# Mutating an antibody Fv against a group II intron maturase domain

The target, a bacterial group II intron maturase-specific domain-containing protein (possibly just one domain of it): MTGSSLADLAREINPIVRGWIGYYGRFYPSELVKSLKRINHYLMRWAMQKYKRLRRRRMRAWDGLGKAARLYPGLFAHWKLVRP

The starting antibody Fv: VH: QVQLKQSGPGLVQPSQSLSITCTVSGFSLTSYAVHWVRQSPGKGLEWLGVIDDRGIKAYNTPFTSRLSINKDNSKSQVFFKMNSLQSNDTAIYYCARLPSGLYSEGGYWGQGTLVTVSA VL: DILLTQSPVILSVSPGERVSFSCRASQSVLTFLHWYQQRTNGSPRLLIKYADTLDDGIPSRFSGSGSGTDFTLSINSVESEDIADYYCQQSAKLPYTFGAGTKLELK

The site comprises loop residues R26, F27 and Y28 and helical residues G22, G25, P29, S30, L32, V33 and L81. Target residues have no prefix; binder residues carry H: (heavy) or L: (light) and are numbered sequentially along each chain. All structures and binding effects here are computed, not measured.

## Design 1

Four mutations are made: A to L at position H:33, D to V at H:52, L to Y at H:102 and K to T at L:93. H:A33 grazes F27, H:D52 salt-bridges R26 and touches F27, H:L102 contacts P29 and L81, and L:K93 meets Y28.

The predicted effect is strongly unfavorable, so the start remains the running best. No reliable pose emerges. Losing the salt bridge may contribute, but no mutation is isolated.

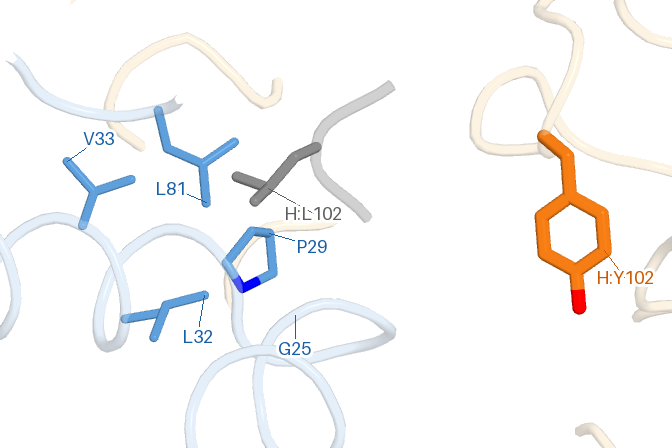
L to Y at H:102, overlaid on the earlier pose near P29, L32, V33 and L81, with the old side chain gray, the new orange and the target blue. Only one of the repeated predictions is pictured each time, with dashes for its possible hydrogen bonds; the text counts only contacts that most of the models share.

## Design 2

L to F at position H:102 is made alone, replacing the leucine against P29 and L81.

Predicted binding is stronger, and this becomes the running best. H:F102 keeps both contacts and adds L32 and V33, so the larger ring probably covers this hydrophobic patch more fully. Elsewhere, H:S100 meets R26, H:R54 leaves it, and L:F32 loses V33.

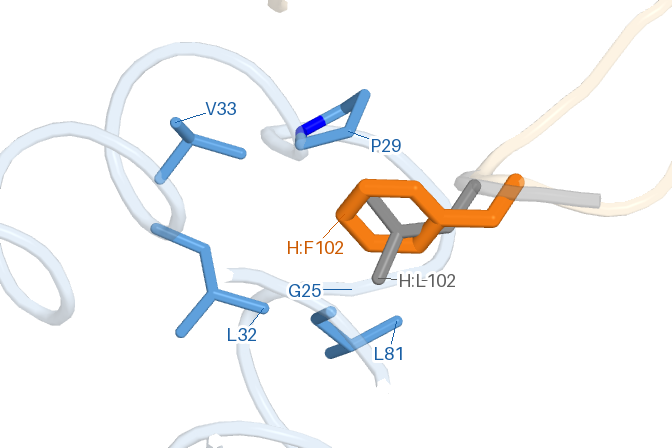
L to F at H:102, beside P29, L32, V33 and L81.

## Design 3

The mutations are A to S at position H:33, S to T at H:100, K to R at L:93 and Y to F at L:96. H:A33 now rests on F27, H:S100 on R26 and F27, and L:K93 on Y28; L:Y96 grazes R26 and F27.

The variant is a better predicted binder than the running best, and all four mutations carry forward. H:T100 and L:R93 keep their partners, H:S33 only brushes F27, and L:F96 settles against it. H:D52 packs against R26, and H:R54 returns near R26 and hydrogen-bonds to the G22 backbone. A snugger fit around R26 and F27 is plausible, though credit cannot be divided.

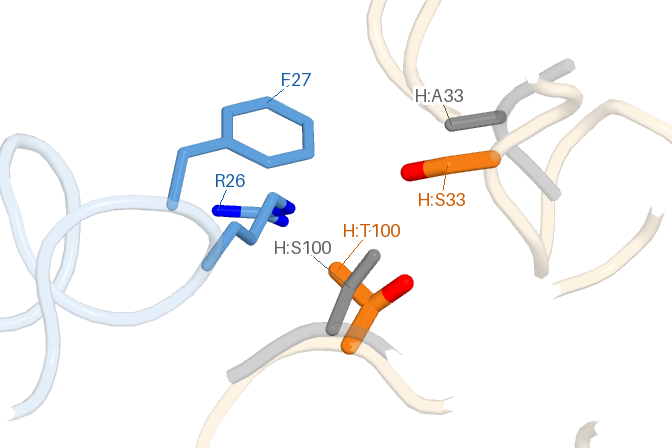
S to T at H:100 and A to S at H:33, beside R26 and F27.

## Design 4

S to A at position H:33 accompanies S to P at H:104. The first serine brushes F27; the second has no lasting target contact.

Compared with the running best, the pair produces roughly equivalent predicted binding and is not kept. Neither new residue holds a contact, although H:F102 gains G25. The H:S33 hydroxyl seems dispensable.

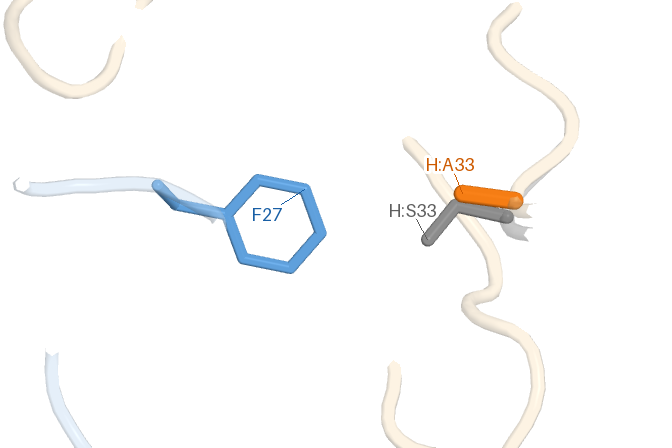
S to A at H:33, near F27.

## Design 5

D to Y at position H:52 replaces an aspartate lying against R26 and F27.

The computed effect is strongly unfavorable, with no dependable pose, and design 3 stays. Tyrosine probably crowds both residues while removing a negative charge near R26.

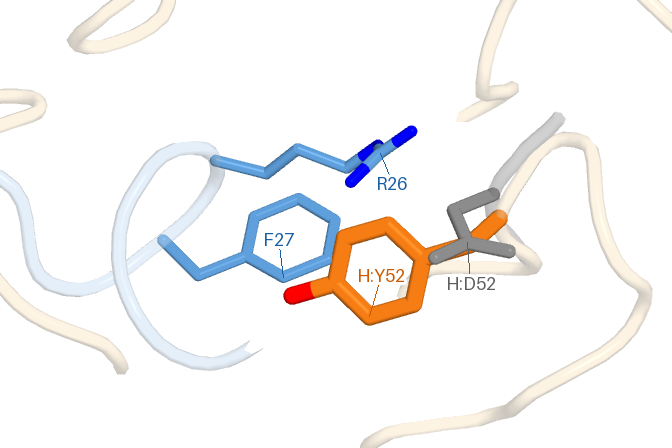
D to Y at H:52, overlaid on the earlier pose beside R26 and F27.

## Design 6

This design combines D to N at position H:53, L to K at L:30, S to T at L:91 and A to S at L:92. H:D53 salt-bridges R26, L:L30 contacts S30 and V33, L:S91 grazes P29, and the L:A92 backbone hydrogen-bonds to S30.

Predicted binding is much weaker, and the set is dropped. The complex cannot be modelled confidently. Neutralizing the partner of R26 and placing a charge beside nonpolar V33 are both possible causes.

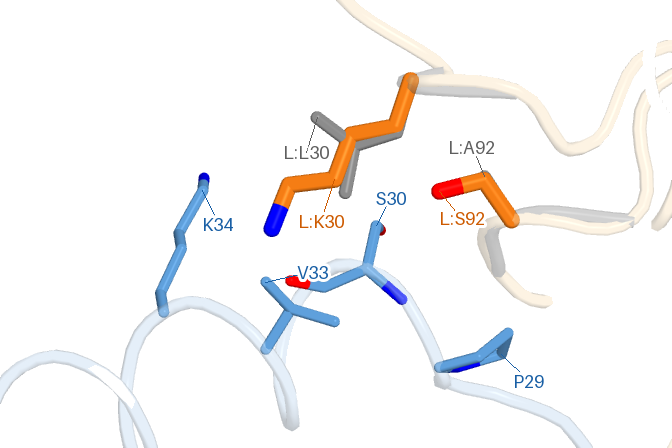
A to S at L:92 and L to K at L:30, overlaid on the earlier pose near S30, V33 and K34.

## Design 7

G to D at position H:101 joins F to S at H:102. The glycine forms a backbone hydrogen bond with R26, and the phenylalanine covers P29, L32, V33 and L81.

This is a far worse predicted binder than the running best and is discarded. No convincing pose appears. Serine likely leaves the hydrophobic patch uncovered, while aspartate may crowd the backbone contact.

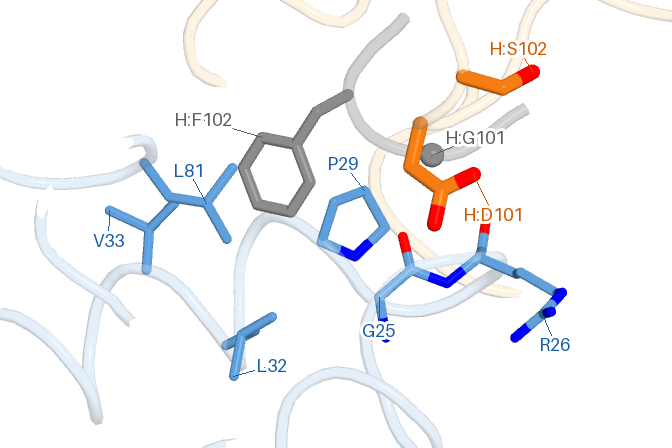
F to S at H:102 and G to D at H:101, overlaid on the earlier pose near R26, P29 and L32.

## Design 8

The mutations are S to I at position H:33, R to K at H:54, A to P at L:92 and R to I at L:93. H:S33 brushes F27, H:R54 contacts G22 and R26, L:A92 hydrogen-bonds to S30, and L:R93 rests on Y28.

Together they produce much looser predicted binding than the running best, which stands. The pose is unresolved. Proline restricts backbone shape and might disturb the bonds to S30, but any of the four could be responsible.

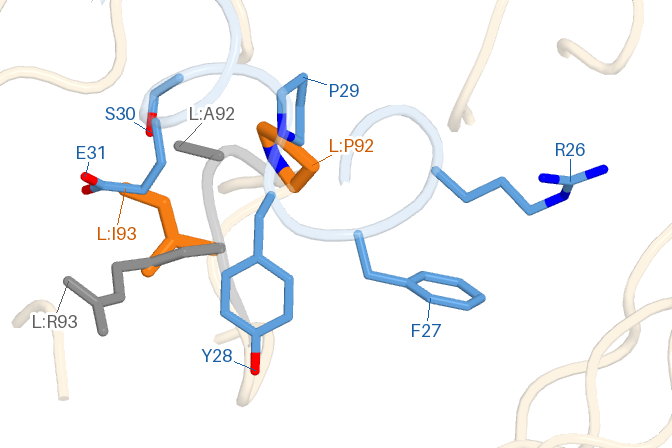
A to P at L:92 and R to I at L:93, overlaid on the earlier pose near Y28, P29 and S30.

## Design 9

Here the mutations are V to F at position H:50, D to Y at H:52, T to Q at H:100 and L to D at L:94. All four original residues touch F27. H:D52 and H:T100 also meet R26, while L:L94 contacts Y28 and bonds to the F27 backbone.

The modelled effect is strongly unfavorable, and none is retained. No reliable pose forms. H:Y52 alone does the same in design 5, so little can be learned about the others.

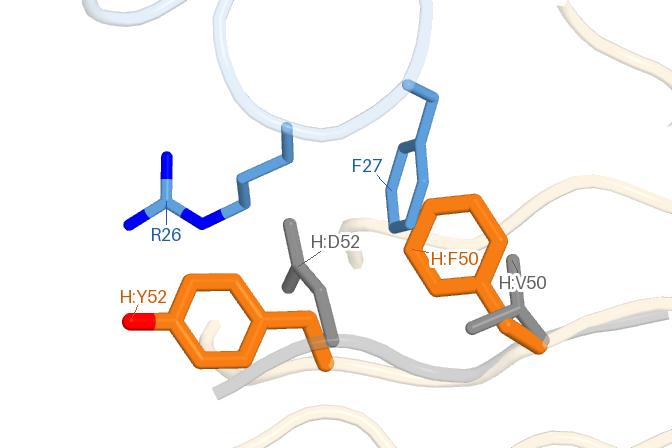
D to Y at H:52 and V to F at H:50, overlaid on the earlier pose beside R26 and F27.

## Design 10

K to E at position H:57 is paired with V to I at L:29. Neither original residue steadily touches the target.

Predicted binding is about the same, and design 3 remains. H:E57 makes no lasting contact and L:I29 just reaches S30, while the H:R54 bond to G22 and one L:A92 bond to S30 disappear. These peripheral positions appear tolerant.

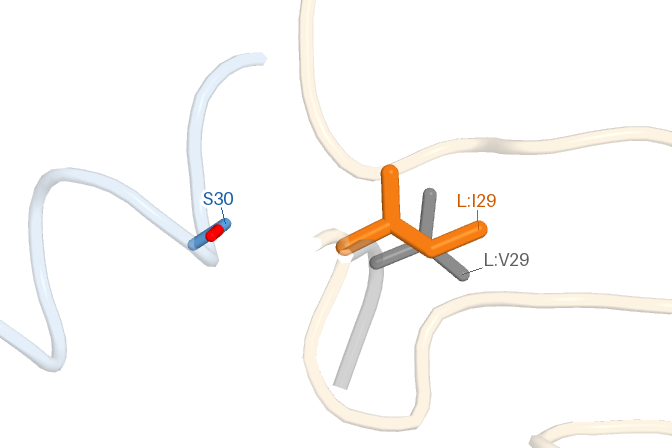
V to I at L:29, near S30.

## Design 11

G to S at position H:101 alters only the residue whose backbone bonds to that of R26.

The variant is a far worse predicted binder than the running best and is set aside. With even this small side chain, no confident pose is found. The loop probably needs glycine's compactness or its unusual backbone angles, which could also explain design 7.

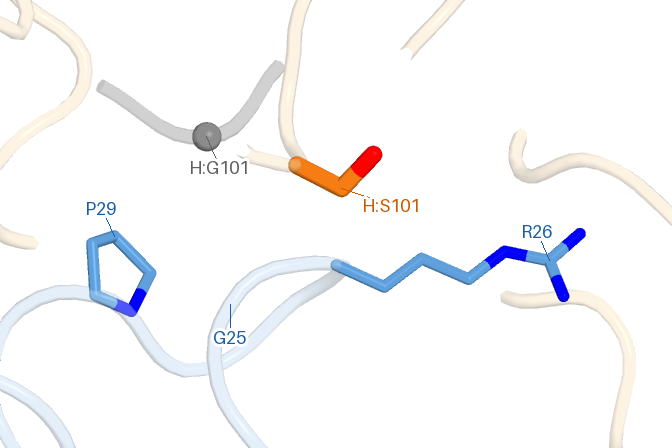
G to S at H:101, near G25, R26 and P29.

## Design 12

The mutations are F to V at position H:102, L to A at L:30, F to S at L:32 and F to L at L:96. H:F102 covers the hydrophobic patch, L:L30 meets S30 and V33, L:F32 meets P29 and S30, and L:F96 touches F27.

They produce much looser predicted binding than the running best and are dropped. No dependable pose results. Shrinking four nonpolar side chains together probably removes too much packing.

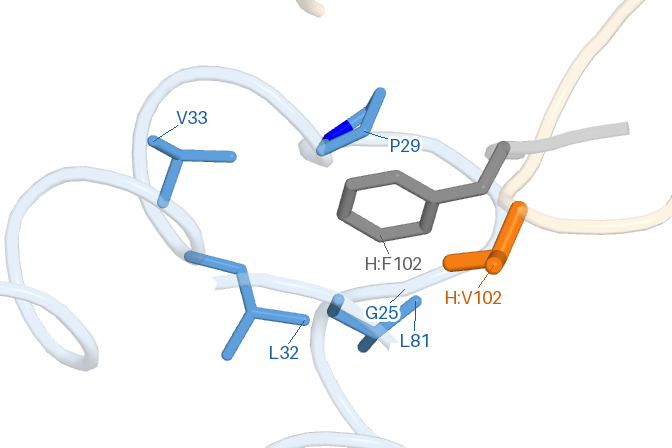
F to V at H:102, overlaid on the earlier pose near P29, L32, V33 and L81.

## Design 13

A to H at position H:58 comes with Y to E at H:103. Neither original residue holds a target contact.

The predicted effect is favorable, making this the running best. H:H58 reaches F27, H:E103 has no steady partner, and H:R54 loses its bond to G22. Added ring packing on F27 is a likely explanation, although the glutamate may contribute indirectly.

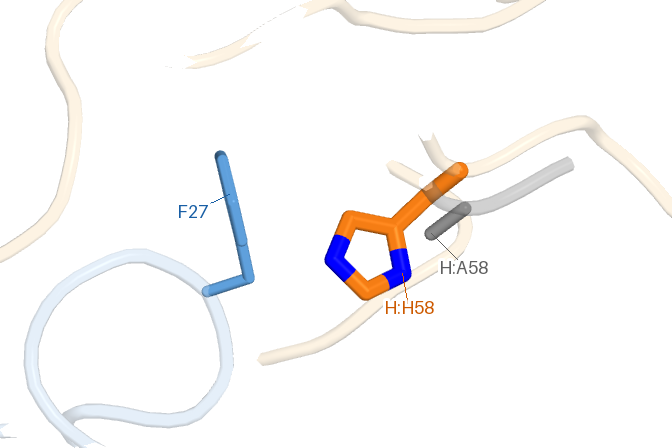
A to H at H:58, beside F27.

## Design 14

This design makes V to I at position H:50, D to N at H:52, R to A at H:54 and F to L at L:32. H:V50 touches F27, H:D52 touches R26 and F27, H:R54 lies against the like-charged R26, and L:F32 now contacts P29, S30 and V33.

Predicted binding is much weaker, so design 13 stays. The pose is uncertain. Any relief of arginine repulsion may be outweighed by the lost negative charge or altered packing.

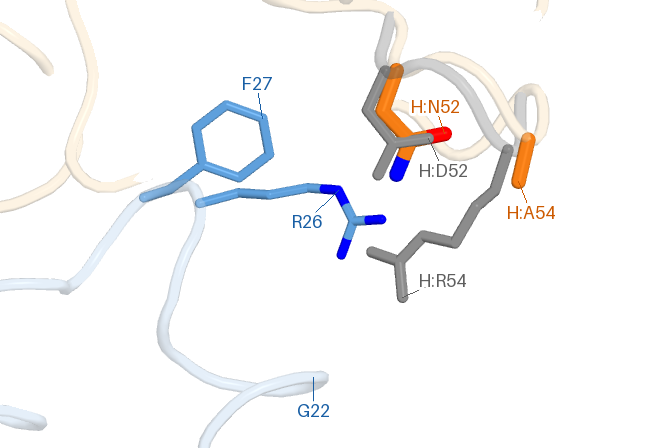
D to N at H:52 and R to A at H:54, overlaid on the earlier pose near G22, R26 and F27.

## Design 15

F to W at position L:32 enlarges the ring against P29, S30 and V33.

The variant is a worse predicted binder than the running best and is not kept. Tryptophan touches the same three residues, so the contacts do not explain the decline.

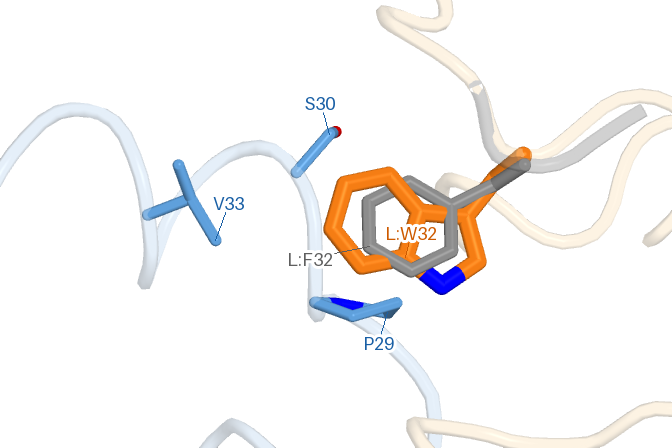
F to W at L:32, beside P29, S30 and V33.

## Design 16

G to E at position H:101 accompanies F to S at H:102, replacing the backbone partner of R26 and the ring on the hydrophobic patch.

The pair produces far looser predicted binding than the running best and is discarded. No credible pose emerges. As in design 7, losing glycine may suffice, and losing the ring could compound it.

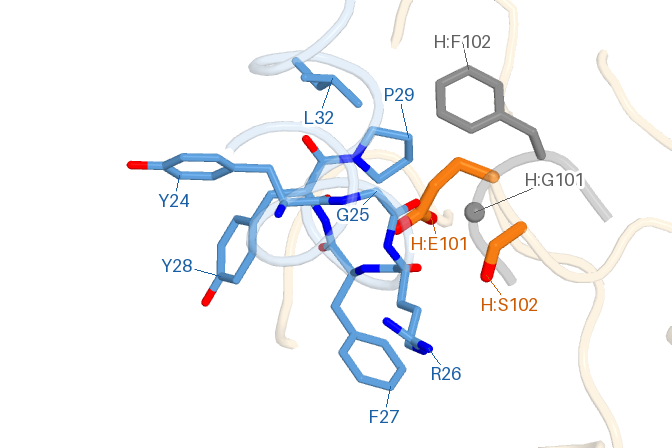
F to S at H:102 and G to E at H:101, overlaid on the earlier pose near R26, P29 and L32.

## What the target wants

Design 13 is the best overall, predicted to bind far better than the start, with a moderately confident interface. It carries H:S33, H:H58, H:T100, H:F102, H:E103, L:R93 and L:F96.

Its sequence: VH: QVQLKQSGPGLVQPSQSLSITCTVSGFSLTSYSVHWVRQSPGKGLEWLGVIDDRGIKHYNTPFTSRLSINKDNSKSQVFFKMNSLQSNDTAIYYCARLPTGFESEGGYWGQGTLVTVSA VL: DILLTQSPVILSVSPGERVSFSCRASQSVLTFLHWYQQRTNGSPRLLIKYADTLDDGIPSRFSGSGSGTDFTLSINSVESEDIADYYCQQSARLPFTFGAGTKLELK

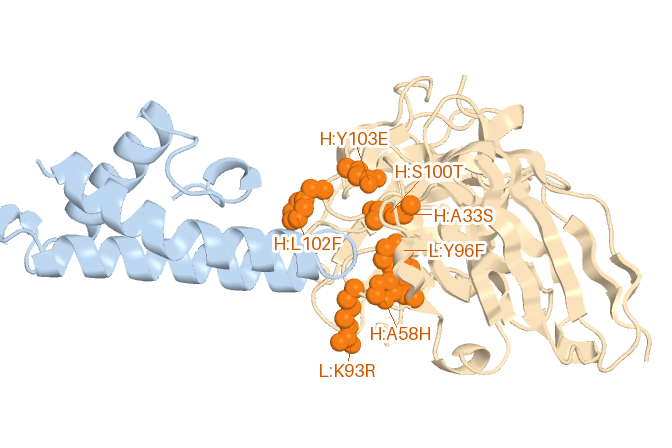
The final complex, with the target pale blue, the binder pale orange and side chains differing from the start as orange spheres.

The predictions favor phenylalanine at H:102, covering P29, L32, V33 and L81, and glycine at H:101, bonded to the R26 backbone. They favor aspartates beside R26, with H:D53 forming a salt bridge and H:D52 packing closely. F27 is enclosed by the rings of H:H35 and H:H58 and the aliphatic groups of H:V50, H:T100 and L:L94. On the light chain, nonpolar L:L30 and L:F32 cover S30 and V33, L:R93 lies on Y28, and the L:A92 and L:L94 backbones bond to S30 and F27.

The clearest things to avoid, each predicted from a single mutation, are serine at H:101, tyrosine at H:52 and tryptophan at L:32. Shrinking the nonpolar contacts or neutralizing the aspartates also looks unfavorable, though that evidence comes only from combined mutations.